Scientist: The target is putative paraquat-inducible protein A from Sphingomonadaceae, possibly one domain of it: MSFPNETLDAAHRHSANHKAELERSEVCGCFFCEKAFAVKDIAEWVDDESGTALCPRCGVDAVIGSASGFPVADAKFIGAMRERWFN

The starting antibody Fv is: VH: QVQLQQSGPELEKPGASVKISCKASGYTFNGANMNWVKQSHGKSLEWIGLILPKIGETSYNQKFRGKATLTVDKSSSTAYMDLLSLTSEDSAVYFCARWFFFSPKYEYWGSGTPVTVSS VL: DIELTQSPAIMSASPGEKVTMTCSASSSVNYLHWYQQKSGTSPKRWIYDTSKLISGVPGRFSGSGSGNSYSLTISSVEAEDDATYYCQQQRLVRLTFGSGTKVEIK

Where do they meet?

Colleague: Mostly at CDR-H3, which hydrogen-bonds to target Asp61 and sets phenylalanines against nearby hydrophobic residues. CDR-H1 and CDR-H2 meet the target's Pro56 to Val60 loop, while CDR-L3 lies by its Trp85 and Phe86. I label antibody residues VH or VL, numbered sequentially along each chain; unlabelled residues are the target's. All structures and outcomes here are computed, and would take experiments to confirm.

Scientist: Does VH S103V with VL Y31F compromise binding relative to the start?

Colleague: No, it's a predicted improvement, and both edits carry forward. VH Val103 keeps serine's backbone hydrogen bond to Asp61 and adds packing against Asp48, Thr52 and Asp61. VL Phe31 rests against His12 and Trp85, where tyrosine only grazed His12. Better packing plausibly helps, though neither edit can be credited alone.

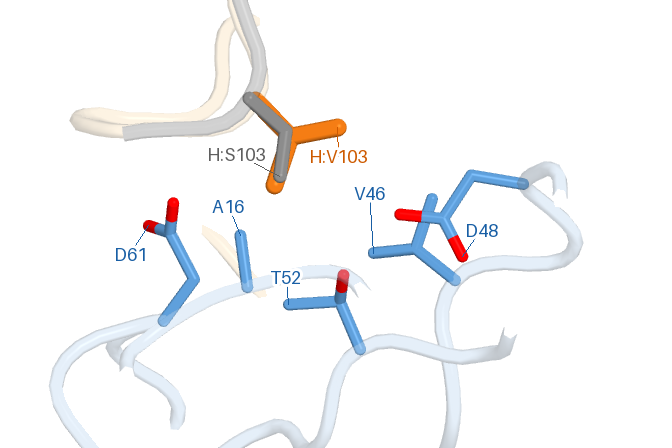
VH S103V is shown with the old side chain gray, the new one orange, and target residues including Asp48, Thr52 and Asp61 blue. Only one of the repeated predictions is pictured each time, with dashes for its possible hydrogen bonds; the discussion ignores those that don't recur across predictions.

Scientist: Does the VH E57L variant bind more tightly than the best design so far?

Colleague: No, about as tightly in the prediction, so glutamate stays. It lies against Phe32, which leucine only brushes, so the extra hydrophobicity buys no packing there.

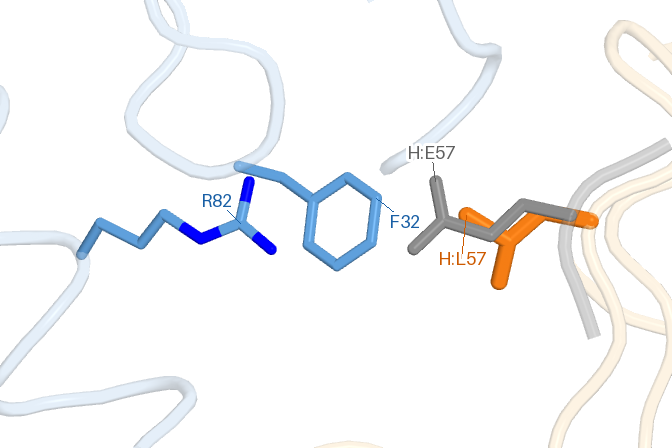
VH E57L is shown with target Phe32 and Arg82.

Scientist: Does VH F100R weaken binding?

Colleague: Yes, it's predicted to, and is dropped. Arginine reaches Val46, Leu54 and Asp61 just as phenylalanine does. Placing a charge against valine and leucine probably costs more than the nearby aspartate repays.

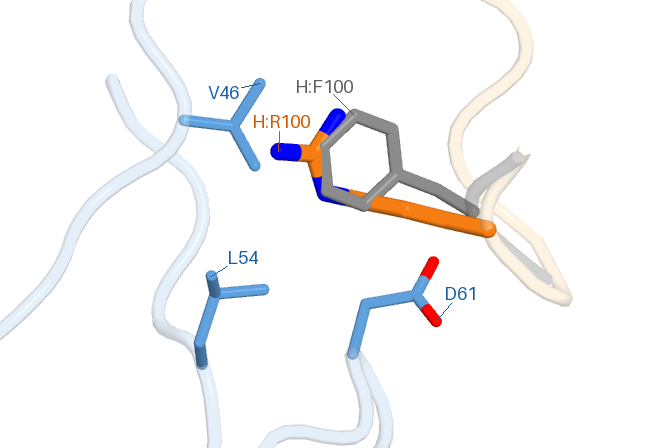
VH F100R is shown with target Val46, Leu54 and Asp61.

Scientist: Characterise the binding outcome of VH K54R with VL R91K.

Colleague: Essentially unchanged predicted binding, so neither is kept. VH Arg54 retains lysine's contacts with Arg57 and Cys58, adding a salt bridge to Glu44 and a hydrogen bond to Pro56's backbone. However, VH Thr28 loses its hydrogen bond to Glu44, possibly offsetting the gain. Neither residue at VL 91 steadily touches the target.

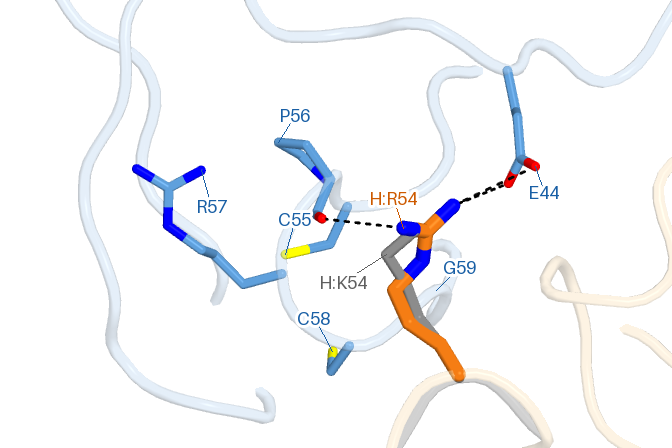
VH K54R is shown with target Glu44, Pro56, Arg57 and Cys58.

Scientist: Does VH F100L with VH F101Y compromise binding?

Colleague: Yes, modelled binding suffers, and both phenylalanines stay. VH Leu100 still meets Val46, Leu54 and Asp61, while VH Tyr101 keeps Val60, Phe86 and the backbone bond to Asp61. Elsewhere, CDR-L3 gains contacts, but VH Glu57 leaves Phe32 and VL Phe31 leaves His12. Leucine may fill its space less well, or tyrosine's hydroxyl may suit its nonpolar neighbours poorly; this variant can't separate them.

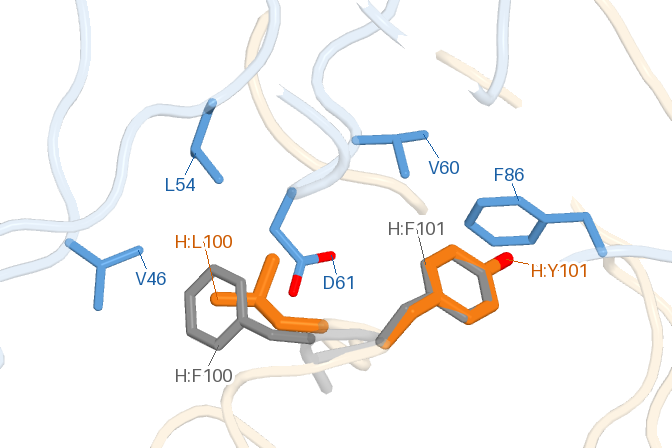
VH F100L and F101Y are shown with target Val46, Leu54, Val60, Asp61 and Phe86.

Scientist: Does the VL R91I variant bind more tightly?

Colleague: No, it's expected to bind about equally, so arginine remains. Neither side chain holds a steady contact with the target, which probably explains the indifference to charge.

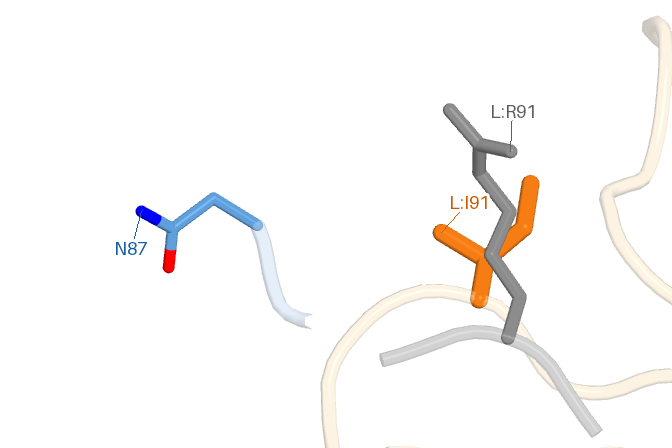
VL R91I is shown with target Asn87.

Scientist: Does VH A32G weaken binding?

Colleague: No, it strengthens predicted binding and carries forward. This CDR-H1 position keeps its backbone-to-backbone hydrogen bond with Gly59. Glu44 exchanges its hydrogen bond with VH Thr28 for one with the VH Gly31 backbone, and gains a salt bridge with VH Arg98, while VH Phe100 slips off Asp61. Removing the methyl may let the loop settle better around Glu44.

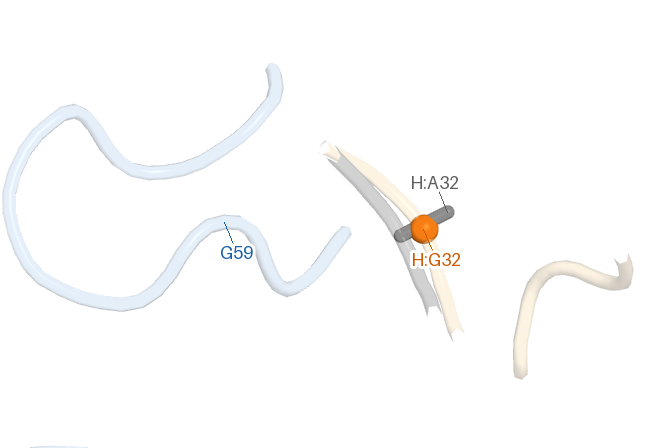
VH A32G is shown with target Gly59.

Scientist: Characterise the outcome of VH G31T.

Colleague: Impaired binding in the prediction, so glycine stays. Threonine lies against Glu44 and Leu54, but glycine's backbone bond to Glu44 disappears, as does the VH Arg98 salt bridge. Regaining the VH Thr28 bond to Glu44 and the VH Phe100 contact with Asp61 apparently doesn't compensate.

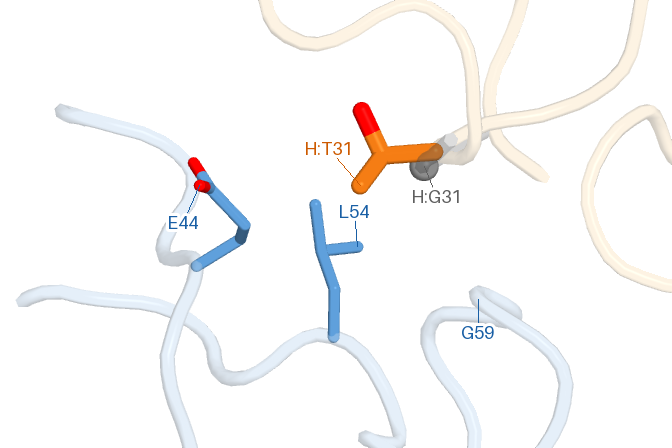
VH G31T is shown with target Glu44, Leu54 and Gly59.

Scientist: Does VH I55Y with VL L92D compromise binding?

Colleague: No, it's predicted to match the best design so far, and neither is adopted. VH Tyr55 gives up isoleucine's contact with Cys58 and only skims Arg57. VL Asp92 meets Phe86 and Asn87 as leucine does. VL Asn30 gains contacts with Arg84 and Trp85, while VH Gly31 loses its bond to Glu44, so gains and losses may cancel.

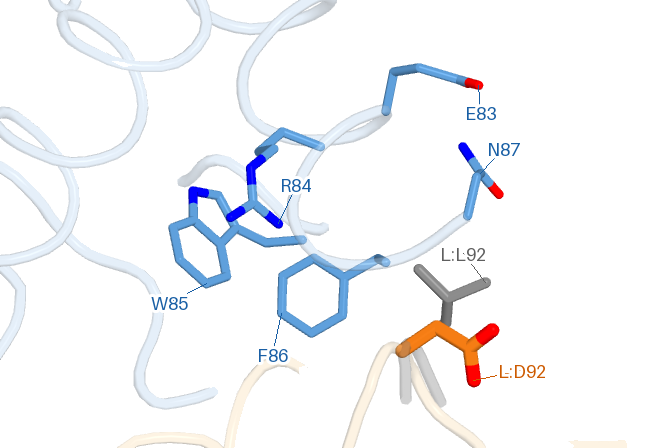
VL L92D is shown with target Glu83 through Asn87.

Scientist: Does a variant with just VH K54R bind more tightly?

Colleague: No, computed binding is about the same, so lysine stays. Both lie along Pro56, Arg57 and Cys58. Arginine adds hydrogen bonds to the Pro56 and Arg57 backbones, but these may merely replace bonds to water.

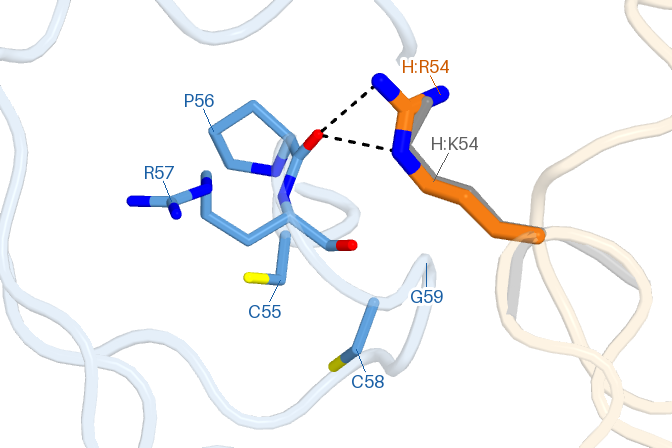
VH K54R is shown with target Cys55 through Gly59.

Scientist: Does VH F102W weaken binding?

Colleague: No, predicted binding looks unaffected, and phenylalanine remains. Tryptophan preserves the backbone bond to Asp61 and the contacts with His12, Trp85 and Phe86, though it loses target Phe31. This aromatic patch seems to accept a larger ring without rewarding it.

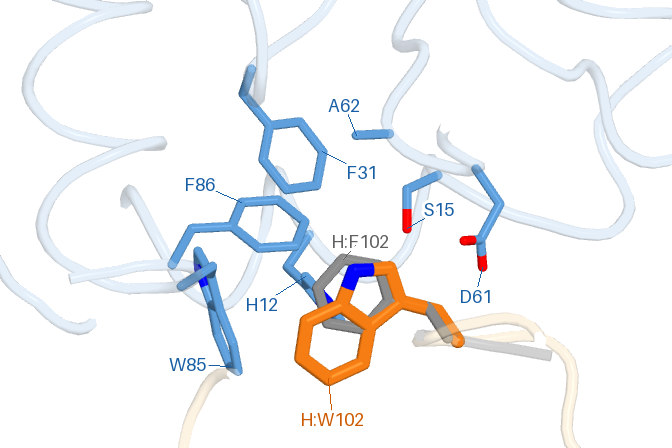
VH F102W is shown with target His12, Phe31, Asp61, Trp85 and Phe86.

Scientist: Characterise the outcome of VH F101D.

Colleague: Severely impaired predicted binding, so it's discarded. The backbone bond to Asp61 and the Phe86 contact survive, but aspartate loses Val60 and puts a negative charge beside Asp61. Repulsion and lost hydrophobic packing probably both contribute. The salt bridge from VH Arg98 to Glu44 also goes.

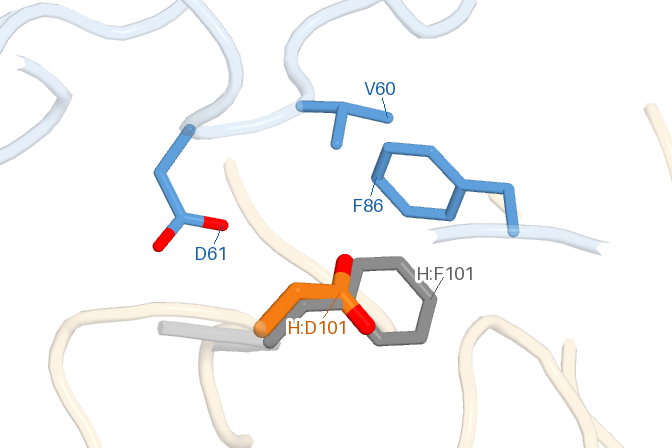
VH F101D is shown with target Val60, Asp61 and Phe86.

Scientist: Does VL L92G compromise binding?

Colleague: No, it's a computed improvement, and is kept. Leucine sits against Phe86 and Asn87, whereas glycine only grazes them and Trp85. The contacts don't explain the gain, though glycine might ease strain in CDR-L3.

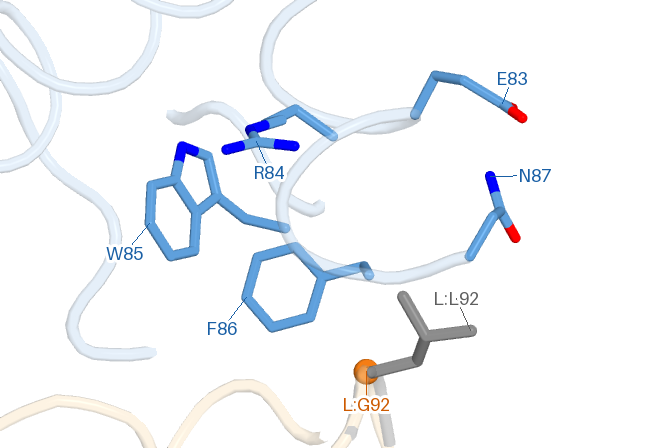
VL L92G is shown with target Glu83 through Asn87.

Scientist: Does the variant with VH K54Y and VH K105E bind more tightly?

Colleague: No, about as tightly by prediction, so both lysines stay. VH Tyr54 loses Gly59 but still lines Pro56 to Cys58, and hydrogen-bonds to Pro56's backbone. VH Glu105 forfeits the salt bridge to Glu49, while VH Tyr106 gains contact with Asp47. Either that bridge matters little or the gains mask its loss.

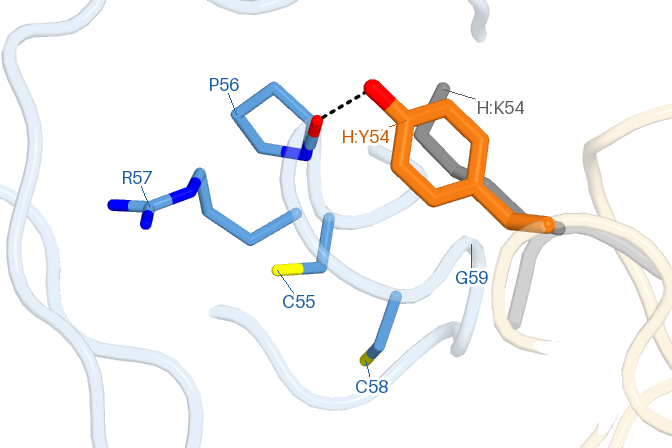
VH K54Y is shown with target Cys55 through Gly59.

Scientist: Does VH L52Y with VL F31Y weaken binding?

Colleague: Yes, it's predicted to, and neither is kept. VH Tyr52 touches Phe32 and Val60 as leucine does, but VL Tyr31 loses Trp85 and scarcely reaches His12. VH Val103 also loses its backbone bond and packing with Asp61. That fits a preference for phenylalanine at VL 31, although crowding at VH 52 could also be responsible.

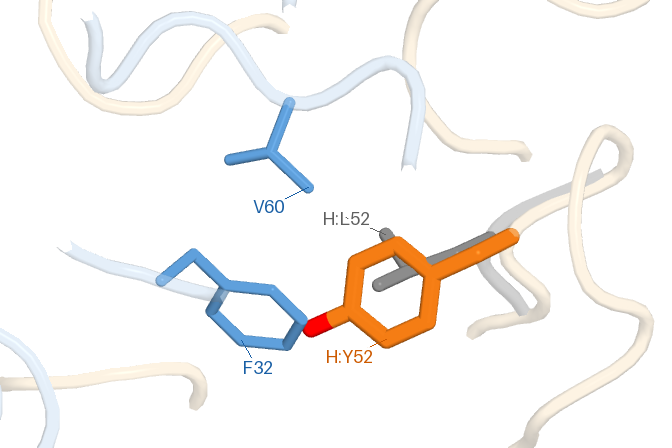
VH L52Y is shown with target Phe32 and Val60.

Scientist: Which design is best overall?

Colleague: The one combining VH A32G, VH S103V, VL Y31F and VL L92G, predicted to bind far better than the start: VH: QVQLQQSGPELEKPGASVKISCKASGYTFNGGNMNWVKQSHGKSLEWIGLILPKIGETSYNQKFRGKATLTVDKSSSTAYMDLLSLTSEDSAVYFCARWFFFVPKYEYWGSGTPVTVSS VL: DIELTQSPAIMSASPGEKVTMTCSASSSVNFLHWYQQKSGTSPKRWIYDTSKLISGVPGRFSGSGSGNSYSLTISSVEAEDDATYYCQQQRGVRLTFGSGTKVEIK

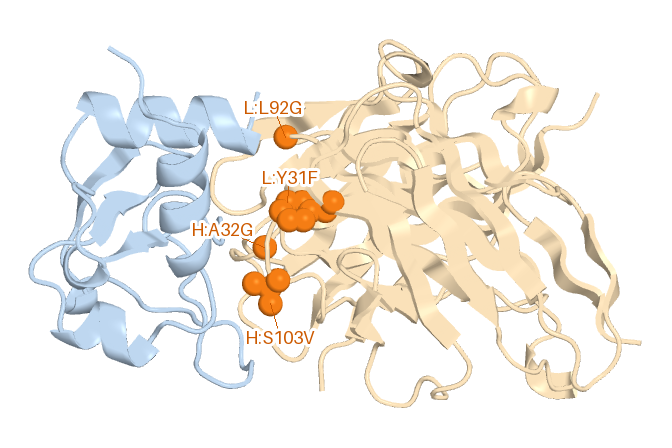
The final complex is shown with the target pale blue, the binder pale orange, and side chains that differ from the start as orange spheres.

Scientist: What does this target want from a binder?

Colleague: The predictions favor a hydrophobic CDR-H3 whose backbone at VH 101 to 103 hydrogen-bonds to Asp61. VH Phe100 covers Val46 and Leu54, VH Phe101 covers Val60 and Phe86, and phenylalanine or tryptophan at VH 102 meets His12 and Trp85. VH Val103 and VL Phe31 are favored as a pair. Glycine is preferred at VH 31 and 32, beside Glu44 and Gly59, and at VL 92.

VH 54, VH 57 and VL 91 tolerate the substitutions tried, without predicted gain. Avoid arginine at VH 100, threonine at VH 31, the pairs VH Leu100 with VH Tyr101 and VH Tyr52 with VL Tyr31, and above all aspartate at VH 101, next to the target's Asp61.